Engineer: The target is an esterase from Actinomycetes: MVLIHGNAGASVEGIWFPYLRRELEALGAEVVAETFPDPIKGRMRYWLPYLTDVIRPDERTVVVGHSSGALAAFRYAERAPLLGTFAVAGHHTDCGFELERRSGFFDEPWDWAAIRANQRFIEQFHSKDDPWVPFEVAEELHALTGSTFTALDGMGHFGSYDQRMDTFPELLAALRRRLAAPGPAAPTPPGEAP

The starting binder is a nanobody, numbered sequentially along its chain: DVQLVESGGGSVQAGGSLRLSCAASGRTSDIALMAWFRQAPGKEREFVVAIILKNGRTSYADSVKGRFTISVDNAKDTVYLQMNSLKPEDTAVYYCAASLGPSLDAAFFDYWGLGTQVTVSS

Structure prediction before any mutation:
Amino acid sequence: MVLIHGNAGASVEGIWFPYLRRELEALGAEVVAETFPDPIKGRMRYWLPYLTDVIRPDERTVVVGHSSGALAAFRYAERAPLLGTFAVAGHHTDCGFELERRSGFFDEPWDWAAIRANQRFIEQFHSKDDPWVPFEVAEELHALTGSTFTALDGMGHFGSYDQRMDTFPELLAALRRRLAAPGPAAPTPPGEAP
Amino acid sequence: DVQLVESGGGSVQAGGSLRLSCAASGRTSDIALMAWFRQAPGKEREFVVAIILKNGRTSYADSVKGRFTISVDNAKDTVYLQMNSLKPEDTAVYYCAASLGPSLDAAFFDYWGLGTQVTVSS
């Protein structure tokens, strides 16, 4: 389990990340929750190599990305396998903000086919009232990724602008379902008994 | 670089009103968020209000909701803070701040004004 915070000086000590880490560790999950280099600007040339060279997720890893953290997860999934991504307030455009435009995450087209093929699921959480990422962007992302999409209202940007959000039970419940679910149906071995 | 200049501070009696202005100049096209913070003597700087310049969405501290209103004139790169029903506890130096991103934490605001004094007497 890898937790990826947003830009603008966010960290894994903010919003619901400490809650999520605590709950997932109580379930027996190994949680990687580190503040990324270049946390104010959140530039791809620092965040993507940190994933590829330092954290090194694999096909057994679920990634939870908030805002710019979802961008990093998707750019990683273009290149390497994951088990799945939870994109919380995720986006695929700069949403008209100069900080995002200059991040590098939007300098090349997205390879959505690779992103889908390199993981078993994509889950998306978005609030209709998000003041930074318009809901229309989330609907486009849903269509591009084929995600399981949870649309909420009144959650804003999930704790980083106009609301305090120290817990996120809906996200935890979805994570519990994915962590408890068996993989694709494996053939039952003939004649095997406990 | 961005420069922020506050104006409109002064002294009023409790129940009165003031209007603060913050004019931004320089490379203002990169600013996503403008905000007001305040600092009373002996206290930490506290968040008052913010506005997202592109869409006008606001965030208010609970202590000022219903009394303070932020607005923006994007053509002039200027934000205004209308302060109504002022209380002695609103006495502080009010700082204009600007950020490139969504954090309301003072540590992550890139640009700051020098502040303007607001004094509310009983």

How does it sit?

Analyst: All structures and binding outcomes here are predictions from modelled interfaces, not measurements. The binder's Ala32, Leu33 and Ile52 cover an aromatic patch formed by the target's Phe97, Trp132 and Tyr161. CDR2 also lies along the target's Pro131, while CDR3 reaches its Ala8, Gly9, Ile40 and Leu99. The binder's Asp30 forms a salt bridge with the target's Arg102.

Engineer: What happens with I52T and F108M together?

Analyst: There is a large predicted loss. Ile52 sits against the target's aromatic patch and Pro131, and Phe108 against its Ala8, Gly9 and Ile40. The variant has no reliable placement. A smaller, polar threonine may suit that patch poorly, but neither substitution is isolated.

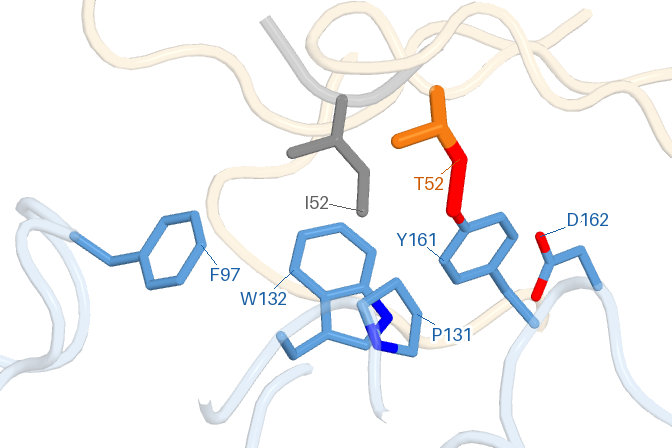
I52T beside the target's Phe97, Pro131, Trp132 and Tyr161, with the old side chain gray, the new one orange and target residues blue. Dashes in these pictures mark polar contacts in a single prediction; the description keeps to bonds found in a majority of the models.

Engineer: And S59T with P102I?

Analyst: The modelled interface deteriorates sharply. Ser59 in CDR2 contacts the target's Tyr161 and Asp162, and Pro102 in CDR3 rests on its Ala8 and Trp132. With both replaced by branched residues, the binding geometry becomes uncertain, and either could be responsible.

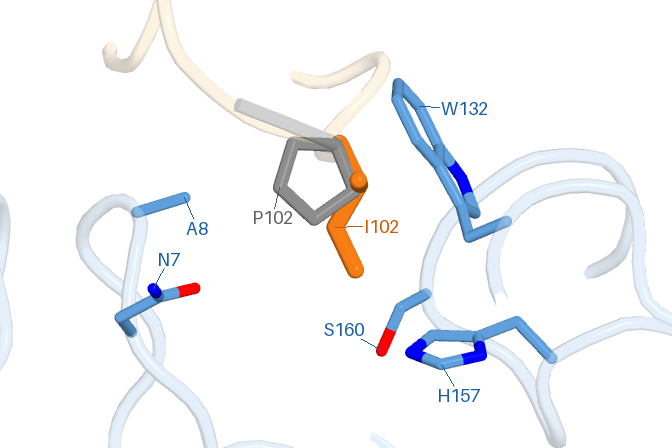
P102I near the target's Ala8 and Trp132.

Engineer: What about R57M in CDR2?

Analyst: It is expected to reduce affinity. Arg57 hydrogen-bonds to the backbone of the target's Asp129 and, through its own backbone, to the target's Tyr161. Methionine keeps only the packing on the target's Pro131, apparently offering nothing in return for those bonds.

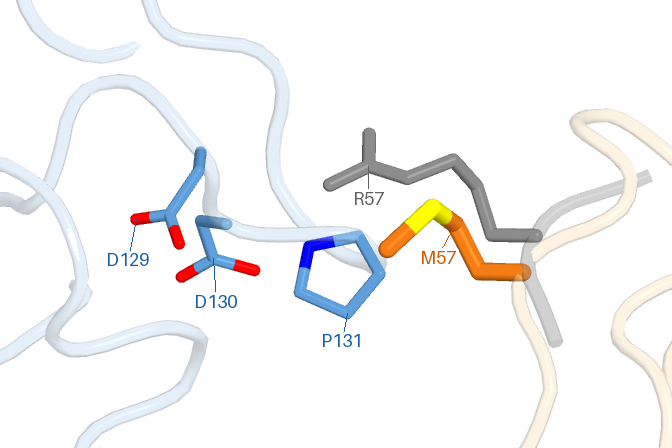
R57M near the target's Asp129 and Pro131.

Engineer: How does P102D fare?

Analyst: It is predicted to weaken binding. Proline's contacts with the target's Ala8 and Trp132 give way to an unsettled pose. Aspartate probably brings charge to a nonpolar spot while removing a ring that stiffens the loop.

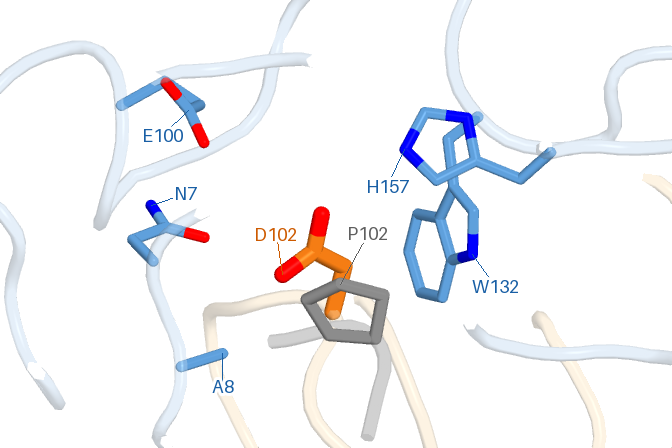
P102D near the target's Ala8 and Trp132.

Engineer: What does T58V do?

Analyst: The predicted effect is neutral. Threonine and valine both just graze the target's Tyr161, so the hydroxyl seems to matter little.

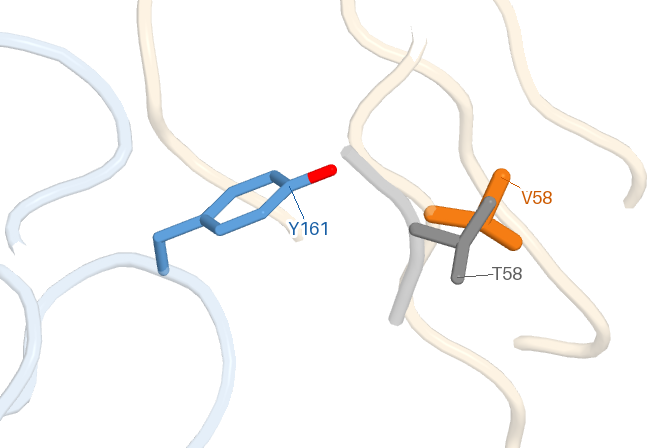
T58V beside the target's Tyr161.

Engineer: And S59I with L100I?

Analyst: The pair is expected to reduce affinity greatly. The template has Ser59 against the target's Tyr161 and Asp162, and Leu100 against its Leu99, but the variant finds no dependable pose. Isoleucine may be too bulky at 59, though the two effects cannot be separated.

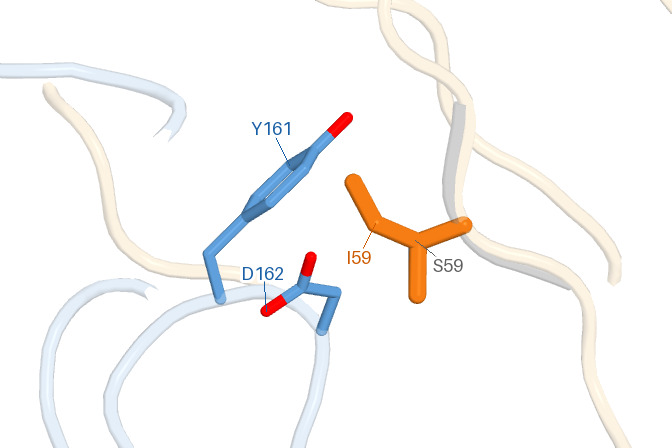
S59I near the target's Tyr161 and Asp162, with the variant laid onto the template's pose.

Engineer: What about R57H?

Analyst: The modelled interface improves, and this becomes the template. Like methionine, histidine stays on the target's Pro131 without arginine's hydrogen bonds, so those cannot be essential. The binder's Leu104 now reaches the target's Asp162, Ser59 leaves its Tyr161, and Arg27 no longer sits near the like-charged target Arg102. A compact ring may let the binder settle differently, but the local contacts do not explain the result.

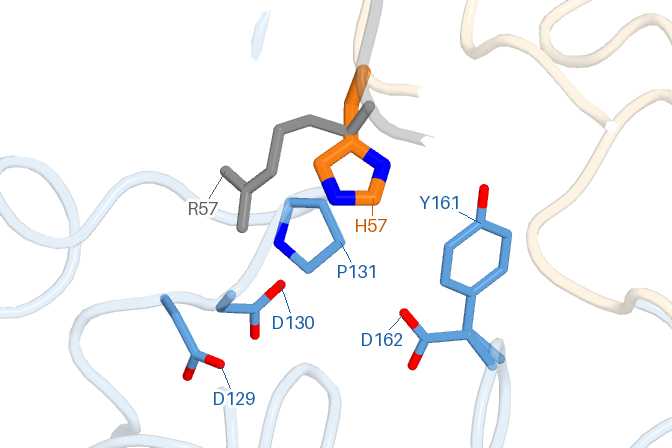
R57H among the target's Asp129, Pro131, Tyr161 and Asp162.

Engineer: What comes of G101S with F108L?

Analyst: A large predicted gain, and both are carried forward. Gly101 skims the target's Ala8 and Trp132, and serine similarly skims its Ala8 and Leu99. Phe108 lies on the target's Gly9 in the template, whereas leucine meets its Ile40. That aliphatic pairing is a plausible cause, though this variant alone cannot assign credit.

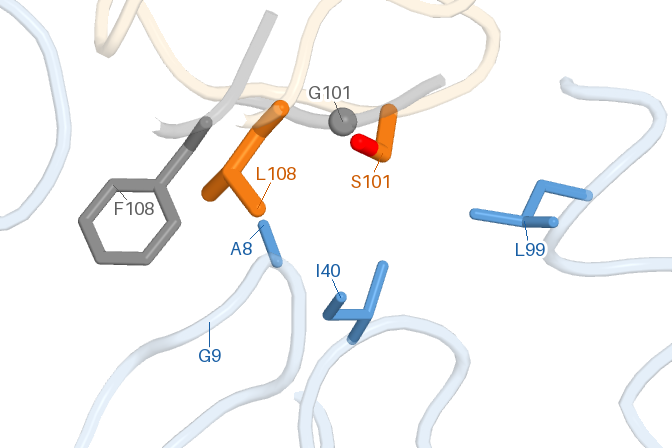
F108L and G101S with the target's Ala8, Gly9, Ile40 and Leu99.

Engineer: And L53P with L100E?

Analyst: They are predicted to strengthen binding, and both join the template. Position 53 has no lasting target contact either way. Leu100 only brushes the target's Leu99, while glutamate lies against it and forms a salt bridge with the target's Arg102. The binder's Asp30 also stops packing on the target's Glu98. The new charge pair is the likelier explanation, but proline could contribute by shaping CDR2.

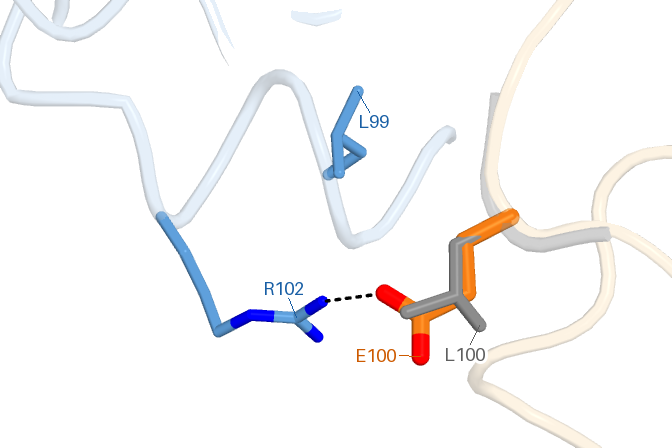
L100E beside the target's Leu99 and Arg102.

Engineer: How about L33Q with S59T?

Analyst: Predicted affinity stays about level, so the template stands. Glutamine keeps leucine's contacts with the target's Trp132 and Tyr161 and hydrogen-bonds to the latter. Threonine preserves the hydrogen bond Ser59 now makes to the target's Asp162, and the binder's His57 gains one there too. The extra bonds may merely repay the cost of shedding water. Threonine's acceptance here hints that P102I drove the earlier loss, although the template has changed.

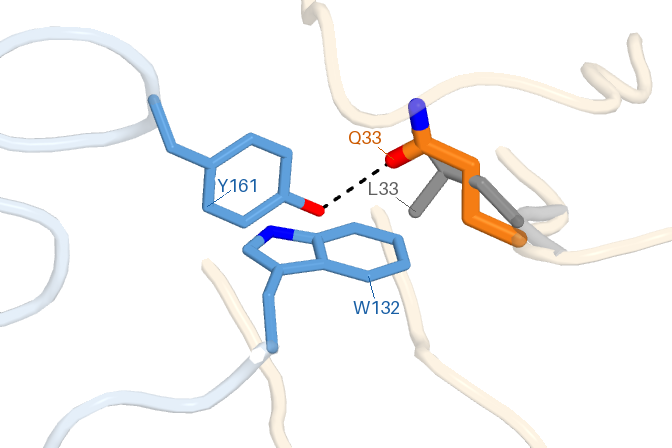
L33Q against the target's Trp132 and Tyr161.

Engineer: What does L104I do in CDR3?

Analyst: The predicted effect is negative. Leucine spans the target's Tyr161 and Asp162, while isoleucine touches only Tyr161. Branching nearer the backbone seems to cost reach.

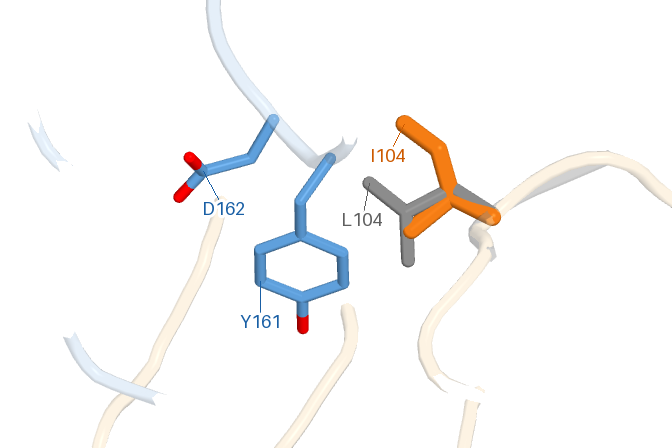
L104I beside the target's Tyr161 and Asp162.

Engineer: And L33V?

Analyst: The modelled interface is about as good as before. The shorter valine holds the target's Trp132 but loses its Tyr161, while the binder's His57 hydrogen-bonds to the target's Asp162. Either that compensates or the tyrosine contact is dispensable.

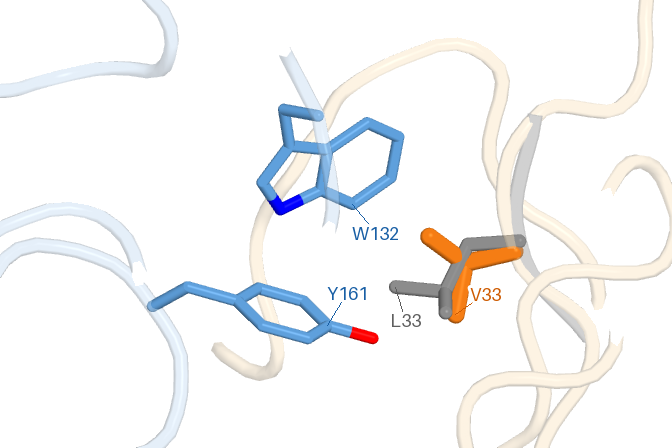
L33V near the target's Trp132 and Tyr161.

Engineer: What about S59F?

Analyst: It is predicted to weaken binding severely. Phenylalanine gives up serine's hydrogen bond to the target's Asp162 and lies on its Pro131 and Tyr161 instead. That tyrosine loses the binder's Leu33 and gains a bond to the backbone of the binder's Pro102. The bulky ring apparently disturbs a spot suited to a small hydroxyl.

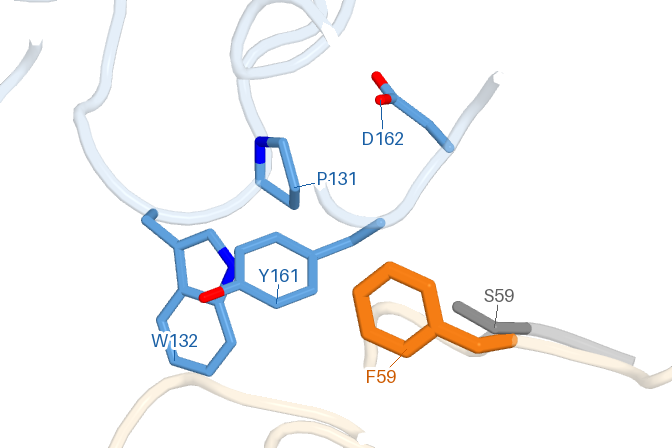
S59F among the target's Pro131, Trp132, Tyr161 and Asp162.

Engineer: And D30H with L33V?

Analyst: No clear change in affinity is expected. Asp30 pairs with the target's Arg102 but sits near its negative Glu98. Histidine drops both the attraction and the repulsion, which may cancel, and rests on Glu98. Valine again keeps only the target's Trp132, and the bond from the binder's His57 to Asp162 reappears.

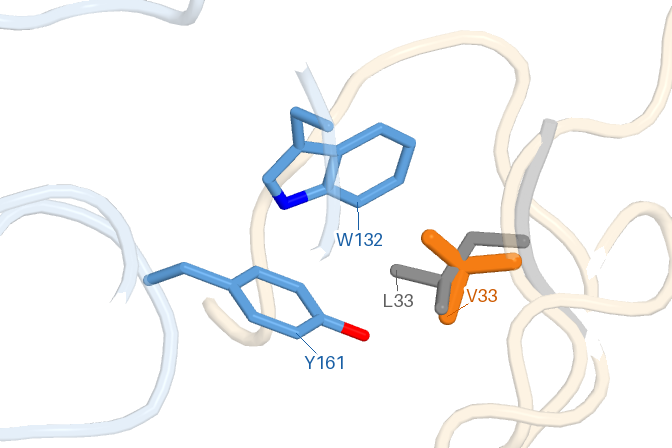
L33V with the target's Trp132 and Tyr161.

Engineer: What does the reversion S101G do?

Analyst: Predicted binding is essentially unchanged. In this template serine rests on the target's Ala8, whereas glycine only brushes its Leu99 and Trp132. Since serine seems dispensable, F108L probably supplied most of that pair's gain.

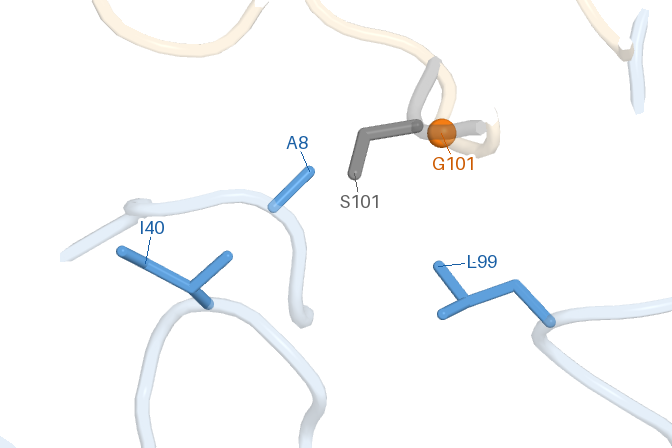
S101G near the target's Ala8, Ile40 and Leu99.

Engineer: And T58A with S101G?

Analyst: The predicted effect is neutral, and neither is kept. Position 58 makes no sustained target contact with either side chain. Glycine again gives up the target's Ala8, and the binder's His57 bonds to the target's Asp162 without evident benefit.

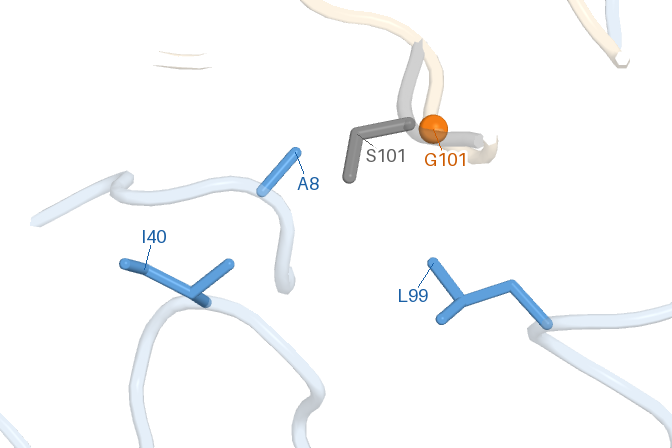
S101G with the target's Ala8, Ile40 and Leu99.

Engineer: Which design is best overall?

Analyst: The template carrying L53P, R57H, L100E, G101S and F108L, with a confidently modelled interface and a large predicted gain over the start: DVQLVESGGGSVQAGGSLRLSCAASGRTSDIALMAWFRQAPGKEREFVVAIIPKNGHTSYADSVKGRFTISVDNAKDTVYLQMNSLKPEDTAVYYCAASESPSLDAALFDYWGLGTQVTVSS

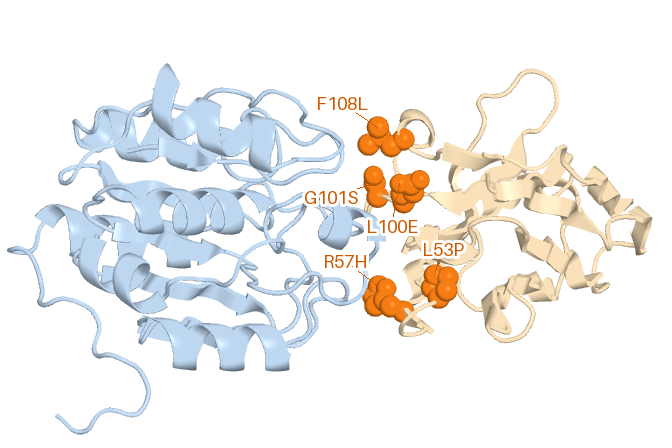
The final complex, with the target pale blue, the binder pale orange and side chains that differ from the start as orange spheres.

Engineer: So what does this target want from a binder?

Analyst: The predictions favor nonpolar cover for the target's Phe97, Pro131, Trp132 and Tyr161, supplied here by the binder's Ala32, Leu33, Ile52 and Pro102, with histidine at 57 against Pro131. They favor a small hydroxyl at binder position 59 for the target's Asp162, and leucine at 104 to span its Tyr161 and Asp162. Leucine at 108 against the target's Ile40 and glutamate at 100 beside its Arg102 also look helpful, though each arrived with another substitution. Binder positions 30, 33, 58 and 101 tolerate the changes tried. The predictions argue against bulk at 59, aspartate at 102, methionine at 57, isoleucine at 104 and, less certainly, threonine at 52.